The target is riboflavin kinase from Alphaproteobacteria: MARQIITGTLFTGVGQATGFTRMDWAREAFQARVGIDPFPGTVNLRIDDEEAQAGWVRVRASAGIVIQPPRSDWCNARCYRARIAGSIEAAIVLPEIGGYPKDQVELIAPVGVRAALGIADGDRVSIEVEIDD

The starting design is an 85-residue minibinder: NLKSFDLETAKKKLKSMNPKEKVEYIKEIFSFLVENGKLEELEEFKNYIDSNPDLFDSMYEEMDDEAWKVLSDAYEADMSWKMSQ

Modelled complex:
Amino acid sequence: MARQIITGTLFTGVGQATGFTRMDWAREAFQARVGIDPFPGTVNLRIDDEEAQAGWVRVRASAGIVIQPPRSDWCNARCYRARIAGSIEAAIVLPEIGGYPKDQVELIAPVGVRAALGIADGDRVSIEVEIDD
Amino acid sequence: NLKSFDLETAKKKLKSMNPKEKVEYIKEIFSFLVENGKLEELEEFKNYIDSNPDLFDSMYEEMDDEAWKVLSDAYEADMSWKMSQ
Repeated sequence: MARQIITGTLFTGVGQATGFTRMDWAREAFQARVGIDPFPGTVNLRIDDEEAQAGWVRVRASAGIVIQPPRSDWCNARCYRARIAGSIEAAIVLPEIGGYPKDQVELIAPVGVRAALGIADGDRVSIEVEIDD
Repeated sequence: NLKSFDLETAKKKLKSMNPKEKVEYIKEIFSFLVENGKLEELEEFKNYIDSNPDLFDSMYEEMDDEAWKVLSDAYEADMSWKMSQ
């Protein structure tokens, strides 16, 4: 099991993956397939430097854990297990949609990450992402 | 029982509500929008919820199974609508 470290900037915005944390089928799948009972919403990181962007490309090249929705006309959610700031077991959730921002990483976690780490928008946050090798 | 939906009215009312009242009002809004096929308004309200995590966090502990079901159904309806655009 290889690991990719990515550092980004915490921000607040409408995350495209946030809706998955609101839907019963997705929340059940996160628990069953990824082992996370998500705190509502996603943690958003902006990936704004060359090293972080290269790391994100490497993560997306990995298969991850693909969660197929119950309807064929809905999008998949591709997940990668991750650890936030060396302490919080989390997962990246990547909606497989066109137009998803290339410089954004969204994560689910079992706790509210801002409160748990005492961090705020603009803070630099590192994640360790599990990838298949 | 809602007869119409206006986002600014909903925002104003939500600001004055305690967590339990917020849950019941949000259930009423989402149910109304889904039942009446107001899918553009549904997306508008959903986006407001998603971009205001403090609102949802303030009512999270008051969400029961029925409230989660209503929310889940509304978000599924929105996903179906968006994917059809």

The site combines a helical stretch of the target, including Arg22, Met23 and Asp24, with loops carrying Phe39, Pro40 and Trp74. The binder meets it with helices 3, 4 and 5. All structures and binding changes described here are computed, not measured. Each variant is built on the baseline, the best design so far, and compared with it.

Leu71Met changes a helix 5 residue that rests against target Arg22. The predicted annotation for Leu71Met is affinity-enhancing. Methionine touches the same arginine, so no new partner explains the gain, though its flexible, unbranched chain may fit better along the arginine's hydrocarbon stem. This variant becomes the baseline.

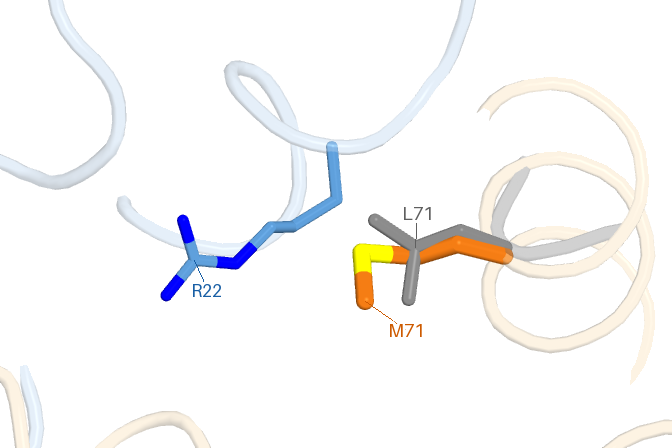
Leu71Met beside target Arg22, with the old side chain gray, the new one orange and target residues blue. These views use one predicted model apiece and draw its polar contacts as dashes; some don't hold up in repeat predictions, and the text doesn't count them.

Asn47Leu+Ser51Phe+Trp68Met+Tyr75His spans two helices. Binder Asn47 and Ser51 graze target Val14, Trp68 meets target Arg27 and Pro40, and Tyr75 covers target Gly19, Arg22 and Met23. The short version: likely much worse binding. The binder cannot be placed reliably, so the variant is dropped. Histidine may cover the tyrosine's patch poorly, but any of the substitutions could be responsible.

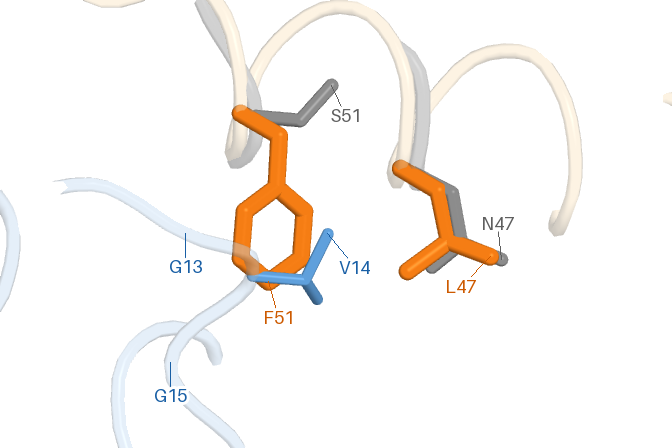
Ser51Phe and Asn47Leu overlaid on the baseline pose, near target Gly13, Val14 and Gly15.

In Phe56Tyr+Asp57Glu+Glu61Pro+Trp68Met, binder Phe56 starts against target Arg22 and Pro40, Asp57 against target Phe39, and Trp68 against target Arg27 and Pro40. Binder Glu61 has no steady partner. The model output is improved binding to the target. Positions 56 and 57 keep their partners, Pro61 gains none, Met68 only brushes target Asp24 and Arg27, and binder Tyr60 loses target Phe39. These contacts do not explain the gain, but all four substitutions carry forward.

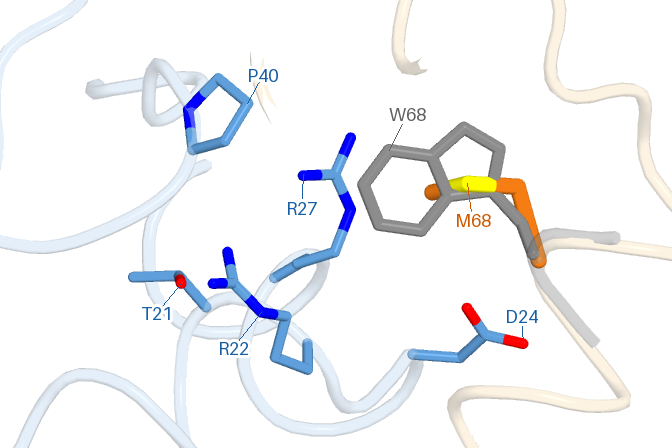
Trp68Met with target Arg22, Asp24, Arg27 and Pro40.

Asn47His+Tyr75Glu+Glu76Leu alters Asn47, now without a steady contact, and two helix 5 neighbors: Tyr75, over target Gly19, Arg22 and Met23, and Glu76, against target Met23, Trp25 and Trp74. The combination is expected to lower affinity sharply. No dependable complex emerges, and the baseline stands. Trading an aromatic ring for a carboxylate may sacrifice packing while burying a charge.

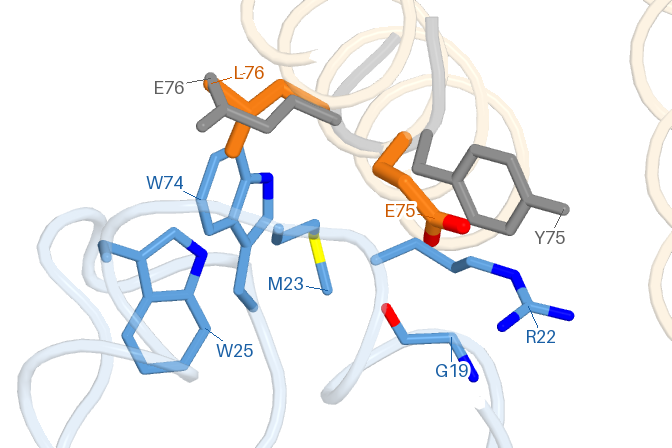
Tyr75Glu and Glu76Leu overlaid on the baseline pose, with target Gly19, Arg22, Met23, Trp25 and Trp74.

Met71Val+Met79Asn+Met83Arg replaces three helix 5 methionines. Met71 touches target Arg22, Met79 sits among target Phe20, Met23 and Trp74, and Met83 also reaches that tryptophan. Predicted annotation: strongly affinity-reducing. The binding mode becomes uncertain, plausibly because polar side chains pay to shed water against a hydrophobic patch. The methionines stay.

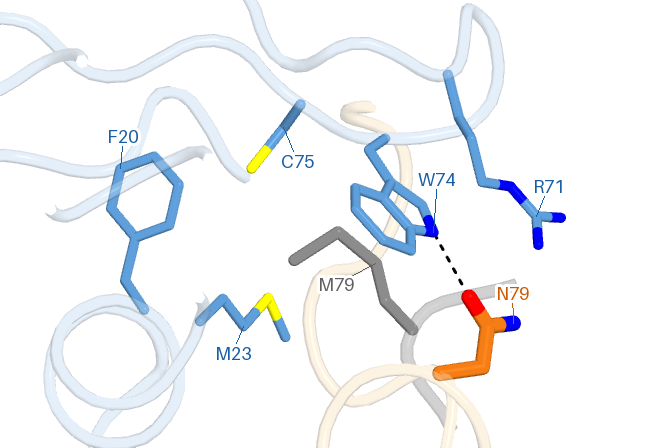
Met79Asn among target Phe20, Met23 and Trp74.

Asp50Leu+Ser51Arg+Ser80Glu involves polar residues. Binder Asp50 touches target Thr18 and forms a salt bridge with target Arg22, Ser51 skims target Val14, and Ser80 hydrogen-bonds to target Trp74. In short, binding is expected to be far worse. No convincing arrangement is found, and the variant is discarded. Leucine cannot form a salt bridge, and the added arginine may repel the target's own.

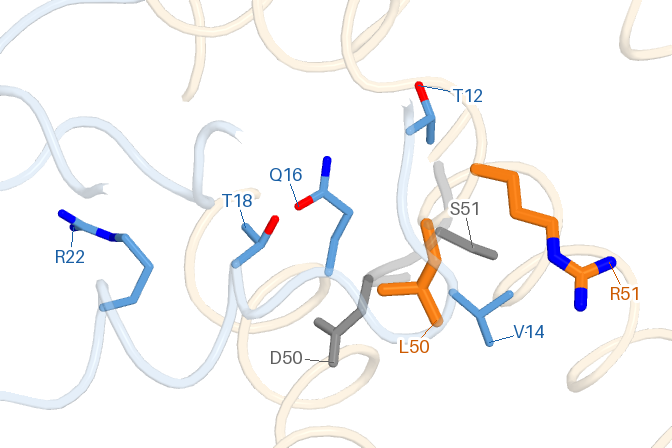
Asp50Leu and Ser51Arg near target Val14, Thr18 and Arg22.

Ser31Lys+Asp73Lys+Asp78Asn changes one binder residue in helix 2 and two in helix 5, none in steady contact with the target. Model output: improved binding. The new side chains also lack partners, although binder Asn47 now settles against target Val14. The more positive net charge or a subtle shift of the helices might help, but direct contacts offer no explanation. All three join the baseline.

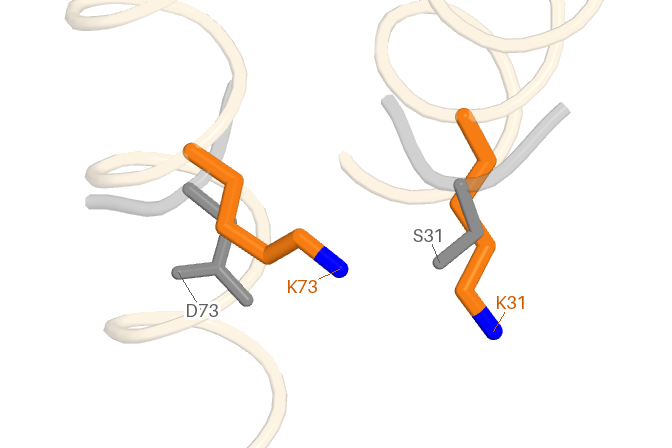
Ser31Lys and Asp73Lys in the binder, with no target residue close enough to draw.

Ile49Met+Asp50Glu+Ser72Asp modifies binder Ile49, at the fringe of target Arg22; Asp50, salt-bridged to that arginine; and Ser72, hydrogen-bonded to the backbone of target Asp24. These substitutions are expected to lower affinity greatly. They yield no trustworthy pose and are not kept. Glutamate preserves charge but adds length, and aspartate lacks serine's hydroxyl, so either could upset a closely spaced polar contact.

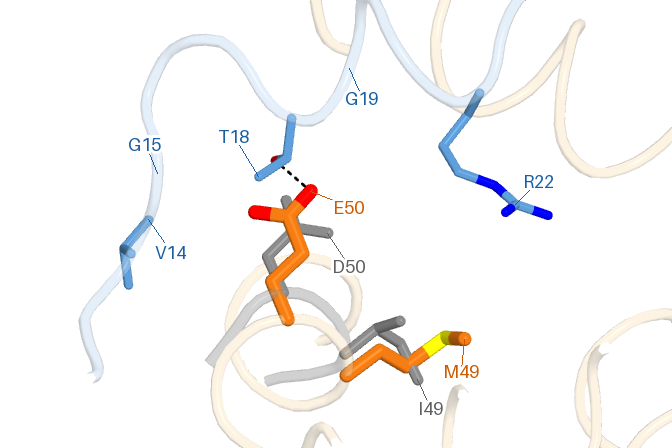
Asp50Glu and Ile49Met with target Val14, Thr18 and Arg22.

Met83Leu acts near the end of helix 5, where methionine lies against target Asp73, Trp74 and Cys75. The computed annotation is affinity-reducing. Leucine retains the tryptophan and cysteine but loses the aspartate, suggesting that reach matters here as well as hydrophobicity. The baseline keeps Met83.

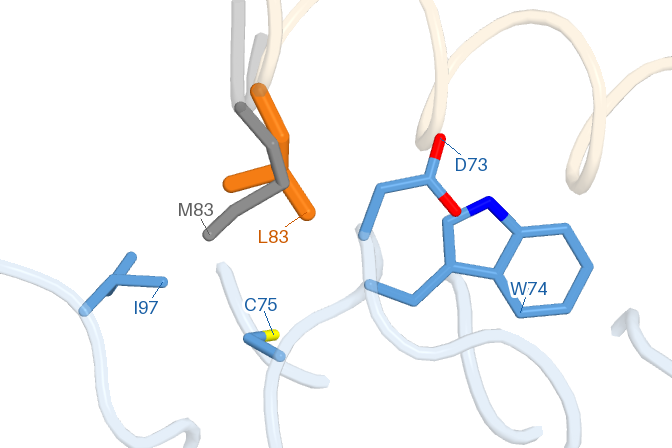
Met83Leu beside target Asp73, Trp74, Cys75 and Ile97.

Pro53Val+Tyr56His+Glu76Ala+Met83Leu combines that substitution with others. Binder Pro53 touches target Thr12, Tyr56 meets target Arg22 and Pro40, and Glu76 meets target Met23 and Trp74. The short version of the prediction is much worse binding. The complex is poorly defined, and the baseline holds. Smaller side chains at 56 and 76 may compound the cost of Leu83.

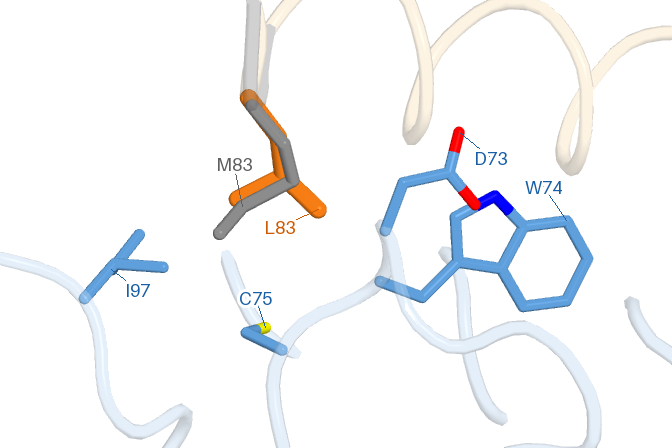
Met83Leu within this combination, with target Asp73, Trp74 and Cys75.

Asp50Pro changes only the helix 3 residue that contacts target Thr18 and pairs with target Arg22. The model output is severely impaired binding. With no credible placement of the variant, Asp50 stays. Proline both removes the charge and tends to disrupt helices, so the loss could reflect the salt bridge, the backbone or both.

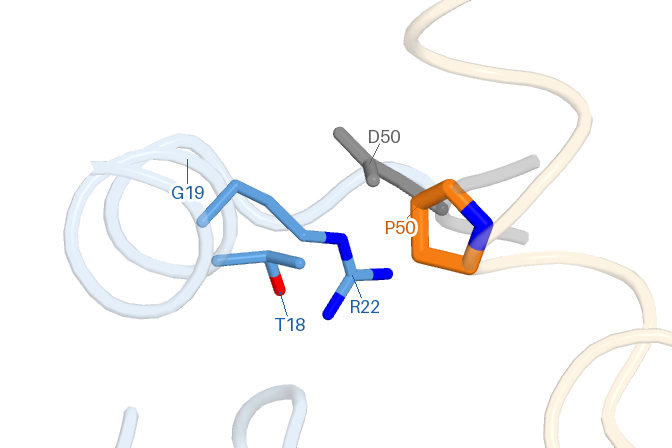
Asp50Pro overlaid on the baseline pose, near target Thr18, Gly19 and Arg22.

Glu76Tyr puts an aromatic ring where glutamate lies against target Met23 and Trp74. Glu76Tyr in the binder is expected to lower affinity steeply. The binder no longer finds a clear position, and Glu76 is retained. Hydrophobic neighbors do not guarantee room for a ring: tyrosine may be too bulky, or the charge may matter.

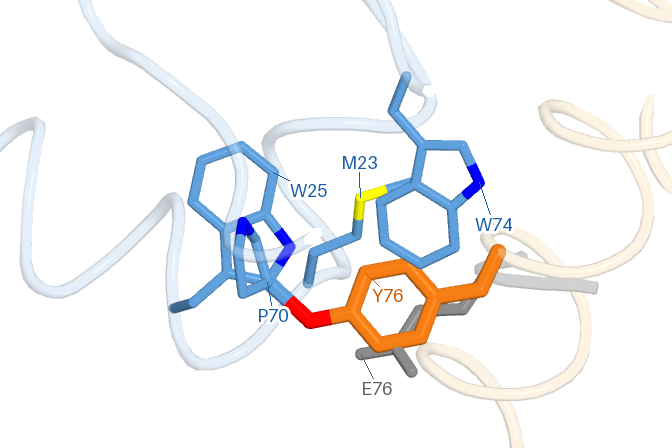
Glu76Tyr with target Met23, Trp25, Pro70 and Trp74.

Lys3Leu+Met59Ile alters a loop residue near the binder's amino terminus and a helix 4 residue, neither with a lasting target contact. Predicted annotation: affinity-enhancing. Neither replacement engages the target, but binder Tyr56 gains contact with target Gly41. The effect may be indirect, perhaps through the seating of helix 4. Both carry forward.

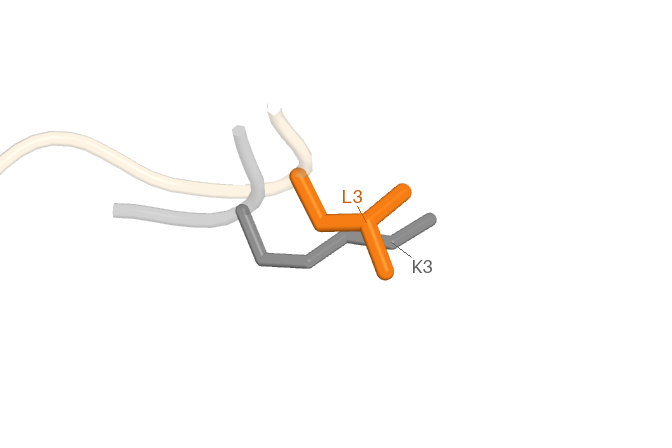
Lys3Leu, with no target residue near enough to show.

Ser72Val+Tyr75Trp+Ser80Tyr enlarges three helix 5 residues. The serines hydrogen-bond to the target's Asp24 backbone and Trp74, respectively, while Tyr75 covers target Gly19, Arg22 and Met23. In brief, far worse binding is predicted. No reliable complex forms in the model, and the variant is set aside. Crowding is a plausible cause, as is losing the hydroxyl at 72.

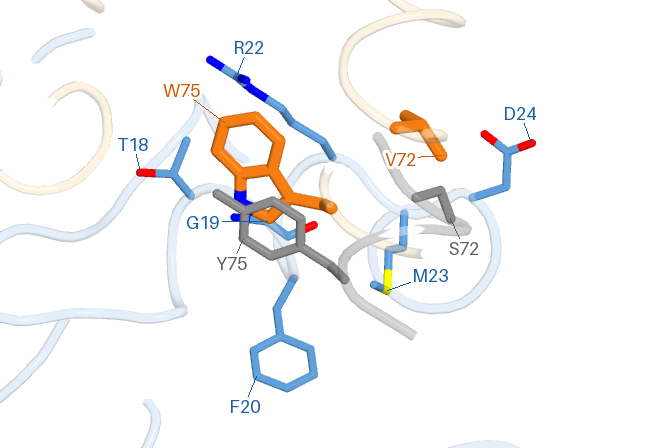
Tyr75Trp and Ser72Val with target Gly19, Arg22, Met23 and Asp24.

Lys69Gln+Ser80Thr changes binder Lys69, in glancing contact with target Asp24, and Ser80, hydrogen-bonded to target Trp74. Model output: impaired binding to the target. Thr80 preserves the hydrogen bond, but Gln69 has no steady partner and binder Tyr56 loses target Gly41. Removing a positive charge near an aspartate, or adding threonine's methyl group, could be the cost. Neither is kept.

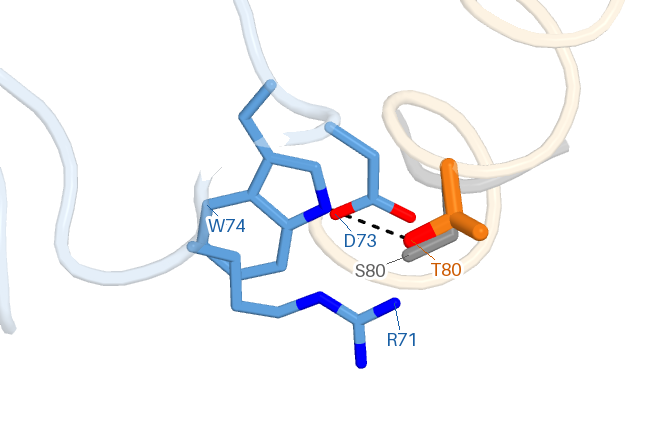
Ser80Thr beside target Arg71, Asp73 and Trp74.

Asp50Glu+Ser72Glu+Tyr75Leu replaces the binder's salt-bridge partner for target Arg22, its hydrogen-bond partner for target Asp24, and its ring over target Gly19, Arg22 and Met23. The set is expected to lower affinity drastically. The pose is unresolved, and the baseline is unchanged. Longer acids may not fit these positions, though their effect cannot be separated from the loss of the ring.

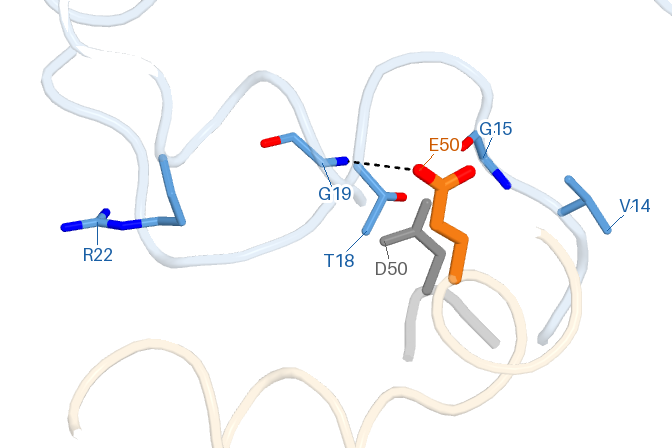
Asp50Glu near target Thr18, Gly19 and Arg22.

Met68Phe changes a helix 5 residue that now leans on target Arg27. The computed annotation is strongly affinity-reducing. Phenylalanine still meets the arginine, while binder Tyr56 loses target Gly41, a small difference for so large an effect. Since tryptophan here was replaced in an improved variant, a flexible chain may suit this position better than a rigid ring. Met68 stays.

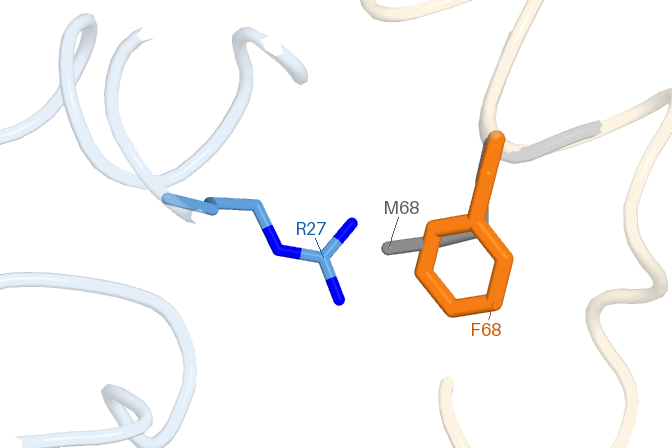
Met68Phe beside target Arg27.

Tyr60Glu+Ser80Asn replaces a helix 4 ring lying against target Phe39 and Pro40, along with the serine bonded to target Trp74. The short version: much worse predicted binding. Glu60 keeps those partners and adds a salt bridge to target Arg22, while Asn80 hydrogen-bonds to target Arg71 and Trp74. However, binder Asp50 loses its salt bridge, Tyr56 loses target Arg22, and Ser72 loses target Met23. Glu60 may draw the arginine away from its existing partners, so that a new contact costs more than it brings. The variant is dropped.

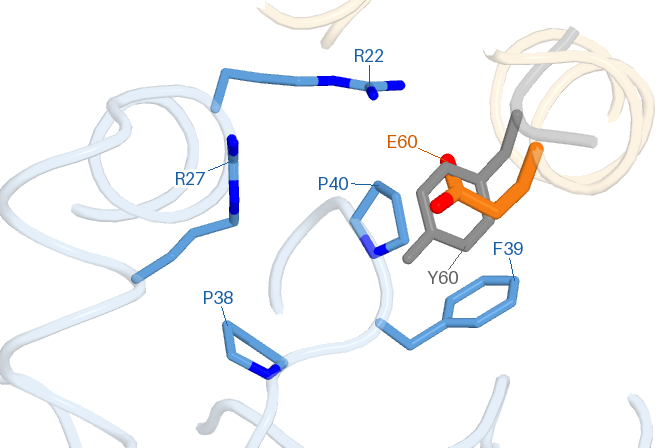
Tyr60Glu with target Arg22, Arg27, Phe39 and Pro40.

The best design overall carries Lys3Leu+Ser31Lys+Phe56Tyr+Asp57Glu+Met59Ile+Glu61Pro+Trp68Met+Leu71Met+Asp73Lys+Asp78Asn. It is predicted to bind far better than the starting design, with a confidently modelled interface.

Its sequence is: NLLSFDLETAKKKLKSMNPKEKVEYIKEIFKFLVENGKLEELEEFKNYIDSNPDLYESIYPEMDDEAMKVMSKAYEANMSWKMSQ

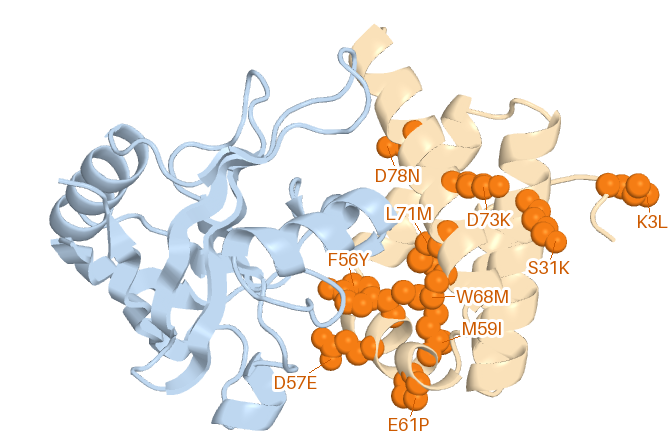
The whole final complex, with the target pale blue, the binder pale orange and side chains that differ from the start as orange spheres.

Against this target, the predictions favor surrounding its Arg22 with a short acid at binder position 50, tyrosines at 56 and 75, and methionine at 71. Binder Glu57 and Tyr60 cover the target's Phe39 loop, while flexible Met68 meets target Arg27. Around target Met23 and Trp74, they favor glutamate at 76 and long, pliable methionines at 79 and 83, with small serines at 72 and 80 supplying hydrogen bonds to the target's Asp24 backbone and Trp74.

Single substitutions argue against proline at 50, phenylalanine at 68, tyrosine at 76 and leucine at 83. Combined variants suggest, less specifically, avoiding polar residues at 79, replacements for Tyr75, larger groups at the serines, and a second acid competing for target Arg22. The predicted gains come from preserving this core while adjusting nearby packing and positions away from the interface.